A binder for this site on the Paenibacillus RNA polymerase subunit sigma-24 faces a mixed surface, where aromatic and aliphatic side chains lie among charged ones. Covering a nonpolar group releases water favorably, but covering a charge is costly unless it finds a polar partner.

The target sequence is: MNVKQEVKKAKKGDHEAFIRLVLEIKLKMYGLAFSILGRDEDCADAIQETILKAYKSLHTLRKPEFFNTWIFRILINECHQVLRNKKRLVPVDNLDEIDKPRPPTDYDAVDIRDAVEQLEEQQQIVIQLFYFQDMPLLAVAELLGITENAVKGRLFRARRQLLQILGDTPERKVAHESK

The starting design, a 73-residue minibinder, is: MEEKLIKFIYKKYGAKFKKAALLILKYGIKKNEPPFSENSEEYDKLLEKEKKEVRKLKKKFIKEGVKEYLKEQ

Here is the predicted structure of the unmutated complex.
Amino acid sequence: MNVKQEVKKAKKGDHEAFIRLVLEIKLKMYGLAFSILGRDEDCADAIQETILKAYKSLHTLRKPEFFNTWIFRILINECHQVLRNKKRLVPVDNLDEIDKPRPPTDYDAVDIRDAVEQLEEQQQIVIQLFYFQDMPLLAVAELLGITENAVKGRLFRARRQLLQILGDTPERKVAHESK
Amino acid sequence: MEEKLIKFIYKKYGAKFKKAALLILKYGIKKNEPPFSENSEEYDKLLEKEKKEVRKLKKKFIKEGVKEYLKEQ
Repeated sequence: MNVKQEVKKAKKGDHEAFIRLVLEIKLKMYGLAFSILGRDEDCADAIQETILKAYKSLHTLRKPEFFNTWIFRILINECHQVLRNKKRLVPVDNLDEIDKPRPPTDYDAVDIRDAVEQLEEQQQIVIQLFYFQDMPLLAVAELLGITENAVKGRLFRARRQLLQILGDTPERKVAHESK
Repeated sequence: MEEKLIKFIYKKYGAKFKKAALLILKYGIKKNEPPFSENSEEYDKLLEKEKKEVRKLKKKFIKEGVKEYLKEQ
């Protein structure tokens, strides 16, 4: 498929060209969305909204060859909107389970997924793109519209925060003092 | 077919992959806890090493997922 030619057709109102573009990358969109959201239902919602927004704003894409990067940026924003909405509504959305007991424990294994969720949104995004999607720094920078140094800086701060969140396990003290 | 395979792999191994990749990151952070700047060559080499390890892990989970999917066909 020639993405540049298909985007030009889609910008002229060819709905089938837009559908072909989306279908070509749908599986990559699912992989990215699932890395962020972790639930199939949330992924479907984020992807559907992404496709709708991309269709409505296709005219703003000045360089057709950047279609894939452009639509993935929309998807990332949608995924984080889903996460923000869930956090804002959690006490209300769990009405049937509001009284469900969940005893807190000091050493509930910090789920690695929970550790990433405690990071600032911008830090979560760079962890997902750089490590889980295996994107080069340049590609992450272009996708987020920031410099490579800014990506590295966000990764640096994310790593320090993860160290603090994950640093409560007793095994590290034993390894440090071994002879 | 390809879509079903990819969804199967992510649903079955996605959370496990993220946990294992984060453990790689955690141990890299702890092992290299000495202070270095975000603009240092040491930091650049650390990021590349960790990324390579995560890439190997992802390839392993994809291979395992493909094998499991084919057995269920």

None of these binders has been made or assayed; all structures and effects on binding are predictions. The binder meets the target mainly through two helices. Each mutant is built on the best design so far and compared with it, and its edits are carried forward only where stated. Residues belong to the binder unless marked as the target's.

The first mutant combines E2W and E50Y. Loop residue E2 rests on target L27, while E50, in helix 2, hydrogen-bonds to target Y131 and forms a salt bridge with target R159. The pair is predicted to destabilize the complex greatly. No reliable pose emerges, so the loss of the arginine's acidic partner is only a possible cause.

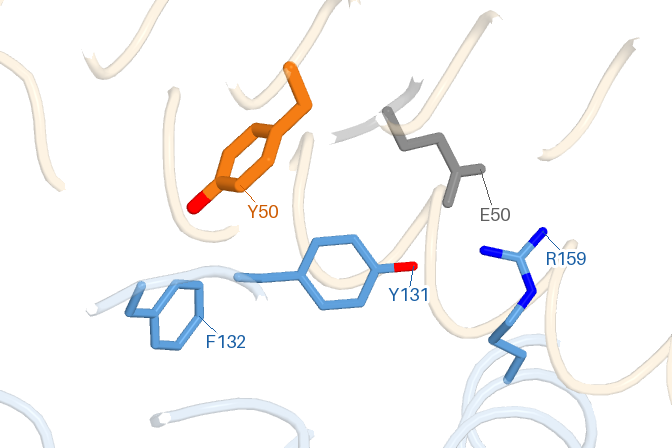
E50Y, laid onto the earlier pose, near target Y131, F132 and R159, with the old side chain gray, the new one orange and target residues blue. These views use one predicted model apiece and draw its polar contacts as dashes; a bond that most other predictions lack is treated as absent in the text.

E3V and L22T both alter helix 1. E3 pairs with target K26 and touches target L27; L22 covers target I112, V116 and F132. Predicted affinity is essentially unchanged. V3 lies against target L27 and Y30, while T22 keeps only target I112, so gains and losses may cancel.

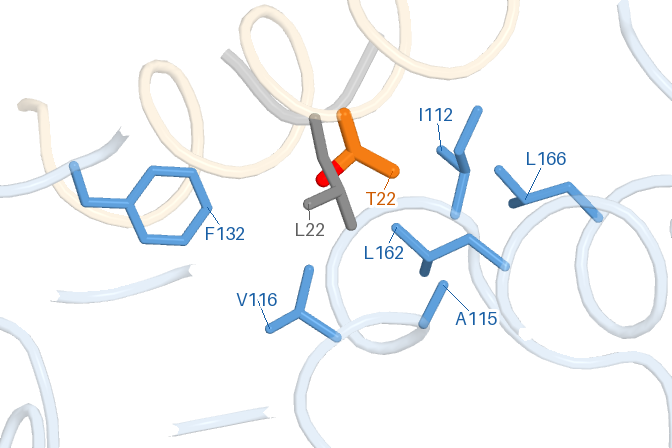
L22T among target I112, V116 and F132.

A21L and L47F enlarge two nonpolar side chains: A21 in helix 1, against target F132, and L47 in helix 2, against target F130. The calculation strongly disfavors this mutant and cannot place it with confidence. Crowding at either aromatic ring is a plausible explanation.

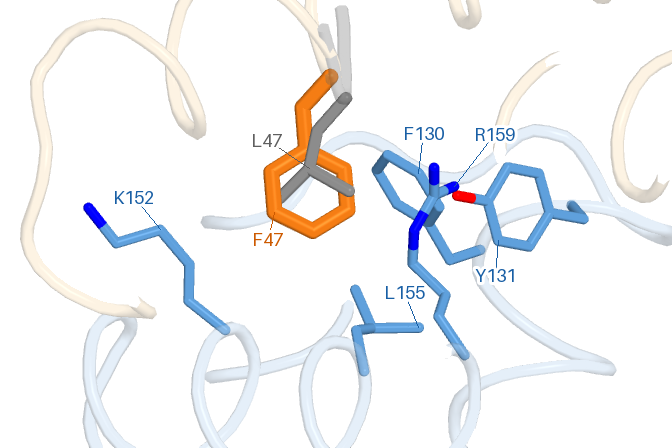
L47F near target F130, Y131 and L155.

L47M and E50P change the helix 2 residues that meet target F130 and target Y131 and R159, respectively. Predicted affinity decreases sharply. The binder shifts, M47 meets target Y131, and P50 has no stable partner. Proline both removes the charge and breaks helical hydrogen bonding, making it the likelier culprit.

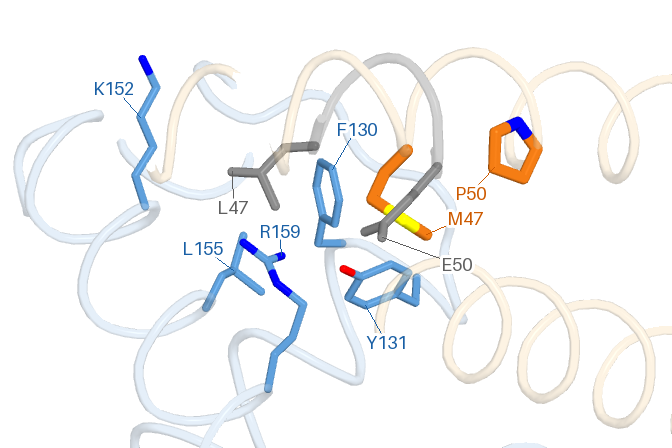
L47M and E50P near target F130, Y131 and R159.

A21S adds a hydroxyl beside target F132. With it comes K51R in helix 2, where the lysine forms a salt bridge with target D134 and hydrogen-bonds to the surrounding backbone. The edits are predicted to be harmless, with no clear gain. S21 still touches the ring, and R51 keeps the salt bridge while reaching target P136. Preserving small size and positive charge probably explains the tolerance.

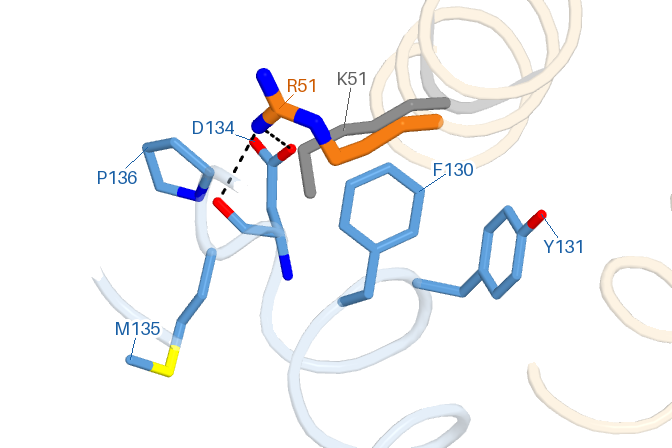
K51R beside target F130, D134, M135 and P136.

L22I and L47I move the branch point of two leucines, one on target I112, V116 and F132, the other on target F130. Predicted affinity increases, and both edits are carried forward. The old contacts persist, while I22 adds target L166 and I47 adds target R159. Elsewhere, K18 pairs with target E117. A closer nonpolar fit is a likely reason, though neither edit can be credited alone.

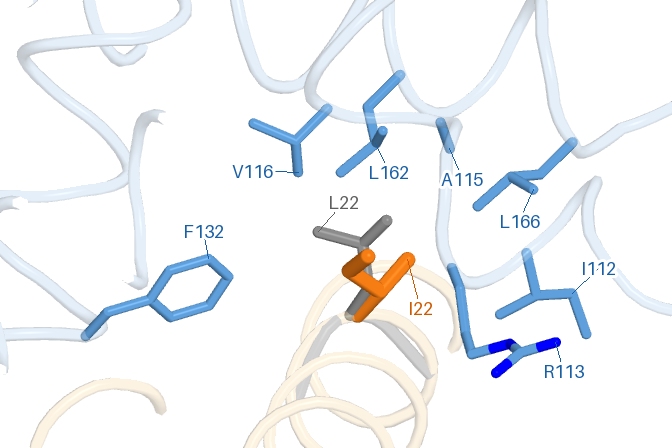
L22I among target I112, V116, F132 and L166.

A21M lengthens the residue facing target F132, and R55E reverses a helix 2 charge paired with target D134. This mutant is expected to reduce affinity greatly. M21 still touches the ring, but K18 no longer does, and E55 puts one carboxylate near another. Repulsion and crowding could both contribute.

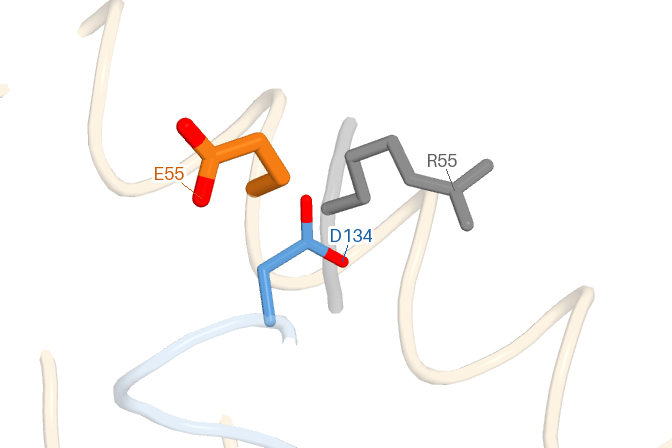
R55E beside target D134.

A15E changes a helix 1 residue that grazes target R113, while K51M removes the amine bonded to target D134 and the nearby backbone. The pair is predicted to be harmful. E15 makes no salt bridge with the arginine, and M51 rests on target F130 and D134 without polar bonds. Those lost bonds may matter, as may the separation of K18 from target E117.

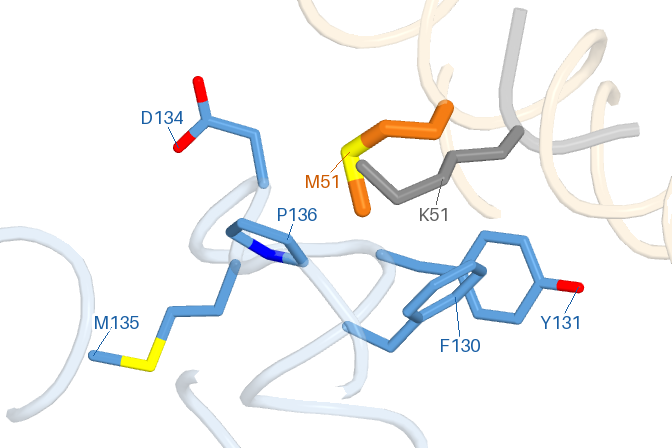
K51M near target F130, D134 and M135.

G28Y, E33F and K51H introduce three rings. G28 in helix 1 and E33 in the loop only brush target R159 and L163, respectively, whereas K51 pairs with target D134. Predicted affinity decreases. F33 settles on target L163, Y28 finds no lasting contact, and H51 makes backbone hydrogen bonds but no salt bridge. K18 again loses target E117, so the added packing may not repay the lost charge pairs.

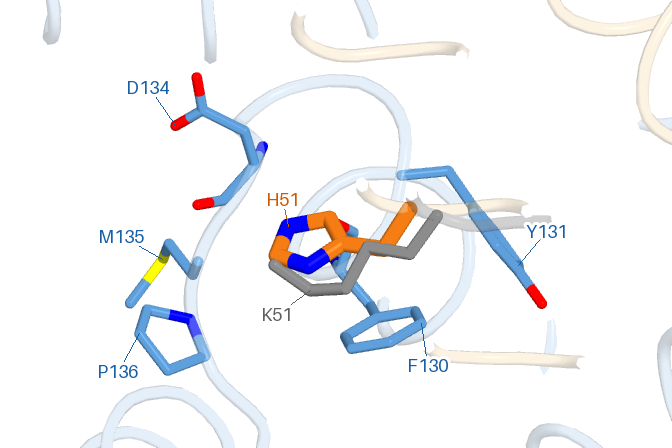
K51H near target F130, Y131 and D134.

K7R, K19E and L25I lie along helix 1. K7 touches target Y30, K19 touches target I112 and R113, and L25 touches target Y131 and L162. The trio is predicted to stabilize the complex and is carried forward. R7 and E19 keep those contacts and add salt bridges to target D40 and R172, respectively, while I25 retains only target Y131. Better charge matching is the likely benefit.

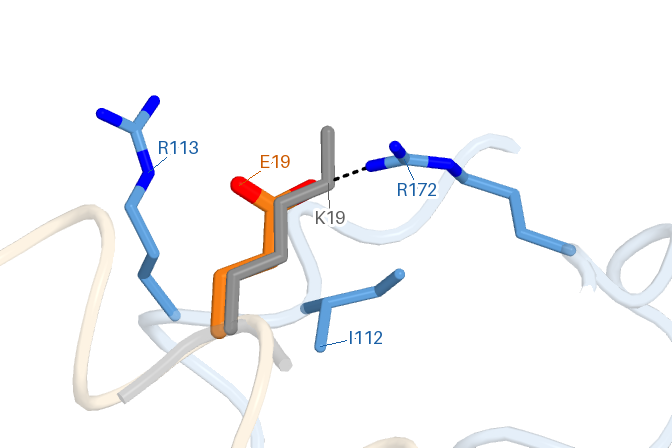
K19E near target I112, R113 and R172.

E33I, Y43N and K51A come together. E33 skims target L163, and K51 pairs with target D134. Y43, in helix 2, lies on target F156 and R159 and hydrogen-bonds to the target backbone. The calculation disfavors the combination. I33 has no steady partner, N43 only hydrogen-bonds to target R159, and A51 makes no polar bonds. Shrinking two well-connected side chains probably gives up too much.

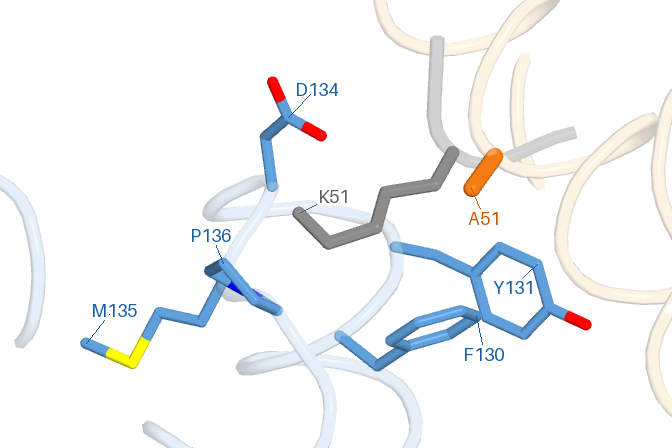
K51A near target F130, Y131 and D134.

I29S alters a helix 1 contact with target R159 and L163, and V54I enlarges a helix 2 contact with target Y131. Predicted affinity hardly moves. S29 hydrogen-bonds to the arginine and still meets the leucine, while I54 stays on the tyrosine. The new bond may offset the lost nonpolar surface.

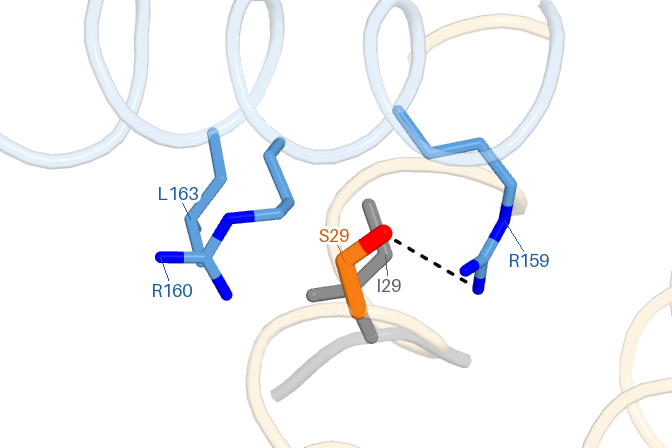
I29S beside target R159, R160 and L163.

L46K and R55S both sit in helix 2, where L46 just reaches target R159 and R55 pairs with target D134. They are predicted to be very harmful. Neither new residue holds a contact, the binder moves, and F17 leaves target F132. Both mutants lacking R55 fare badly, suggesting that its salt bridge helps position the binder, although each carries another edit.

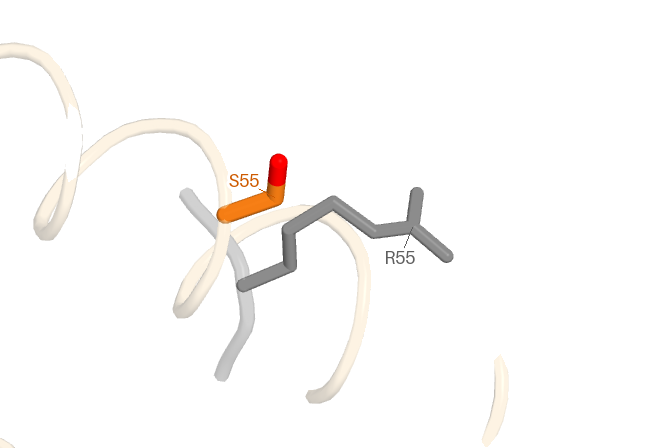
R55S, with the old binder laid onto the new pose and no target residue near enough to draw.

E19K and I22L restore two starting residues, alongside K30L in helix 1. E19 pairs with target R172, I22 touches target I112, V116 and L162, and K30 lies on target L163. The calculation shows no clear preference. K19 now pairs with target D106, L22 meets target I112, R113 and F132, and L30 makes only glancing contacts. Either charge at position 19 can apparently find a partner.

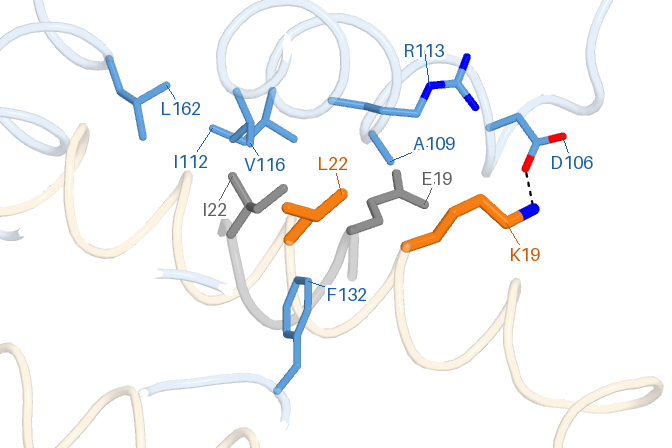
I22L and E19K near target D106, I112, R113 and F132.

I25K, K30I and V54T replace two nonpolar residues touching target Y131, along with the lysine on target L163. Predicted affinity decreases steeply. The pose changes and K25 loses contact, although I30 and T54 retain their partners. Surrounding the target tyrosine with more polar groups is a likely cost.

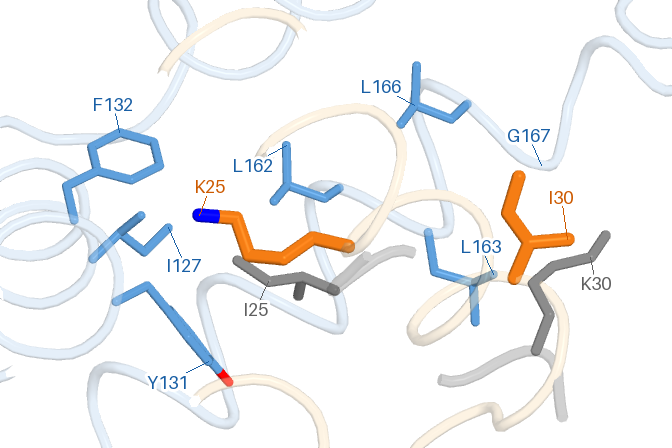
I25K and K30I near target Y131, L162 and L163.

R7K, K26I and Y43F edit three polar contacts. R7 pairs with target D40; K26, in helix 1, touches target L166 and bonds to the backbone of target T169; Y43 bonds to the backbone of target K152 and F156. The net effect is predicted to be neutral. All those polar bonds disappear, but I26 covers target L162, L163 and L166, and F43 keeps the ring's contacts. Nonpolar packing seems to compensate.

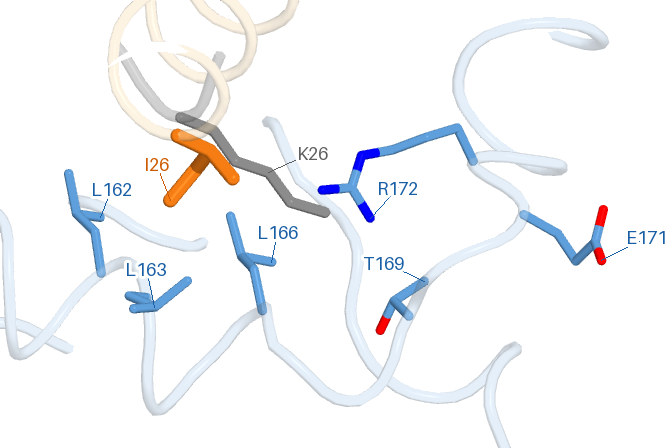
K26I near target L162, L163, L166 and T169.

I29S, E38A and K51A shorten three side chains: I29 on target R159 and L163, loop residue E38 on target F156, and K51 at target D134. Predicted affinity stays about level. S29 hydrogen-bonds to the side chain and backbone of target R159, A38 stays on target F156, and A51 touches only target F130. The K51 salt bridge thus appears dispensable here, perhaps because the other edits make up for it.

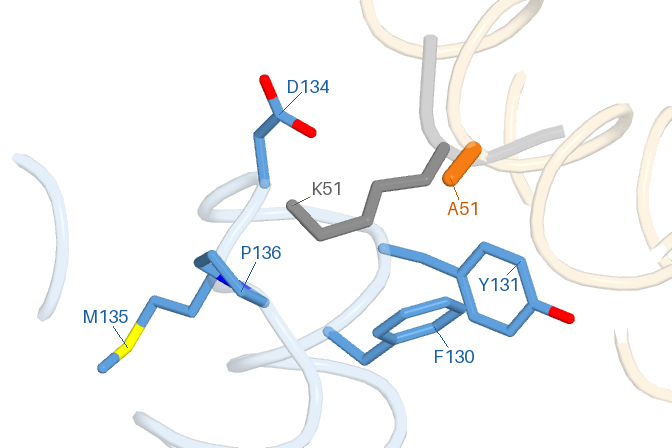
K51A beside target F130, D134 and M135.

A15N is paired with E38A. A15 only grazes target F34 and R113, and E38 rests on target F156. This mutant is expected to enhance affinity, and both edits are kept. N15 fits against target F34 and R113 and hydrogen-bonds to the backbone of target G38. A38 preserves its contact without holding a charge beside the ring. Either change could supply the gain.

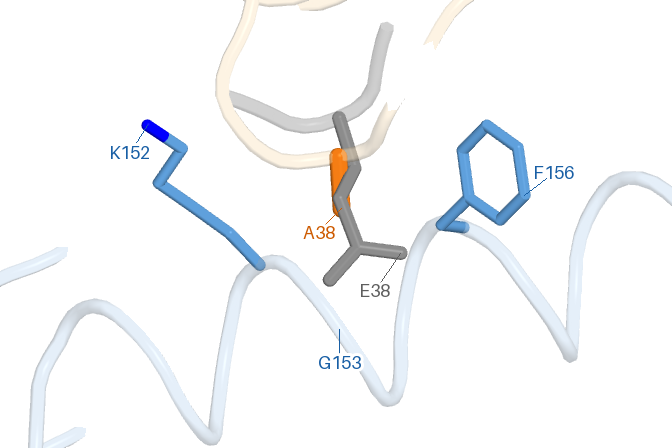
E38A near target K152, G153 and F156.

That mutant is the best design overall. It carries K7R, A15N, K19E, L22I, L25I, E38A and L47I, has a confidently modelled interface, and is predicted to bind far better than the start.

Its sequence is: MEEKLIRFIYKKYGNKFKEAAILIIKYGIKKNEPPFSANSEEYDKLIEKEKKEVRKLKKKFIKEGVKEYLKEQ

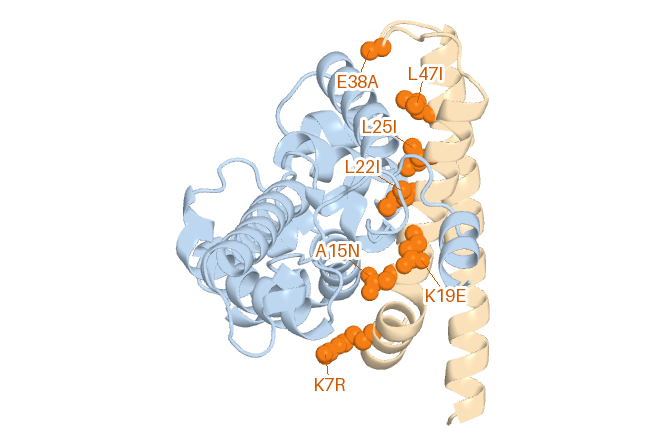
The final complex, with the target pale blue, the binder pale orange and side chains that differ from the start as orange spheres.

Because edits always come in groups, lessons about single positions remain inferences. The predictions favor a nonpolar center: a small residue at 21 against target F132, and branched aliphatic residues at 22, 25, 47 and 54 over target I112, V116, F130 and Y131. An aromatic ring at 43 suits target F156 and R159, with alanine nearby at 38.

Around this center, they favor an acid at 50 for target R159 and arginine at 55 for target D134, supported by a more replaceable positive charge at 51. Arginine at 7, asparagine at 15 and glutamate at 19 add polar contacts, the last with target R113 in the final model, though lysine is tolerated at 7 and 19. The predictions argue against bulk at 21, charge at 25, proline within helix 2, and removing the salt bridges at 50 and 55.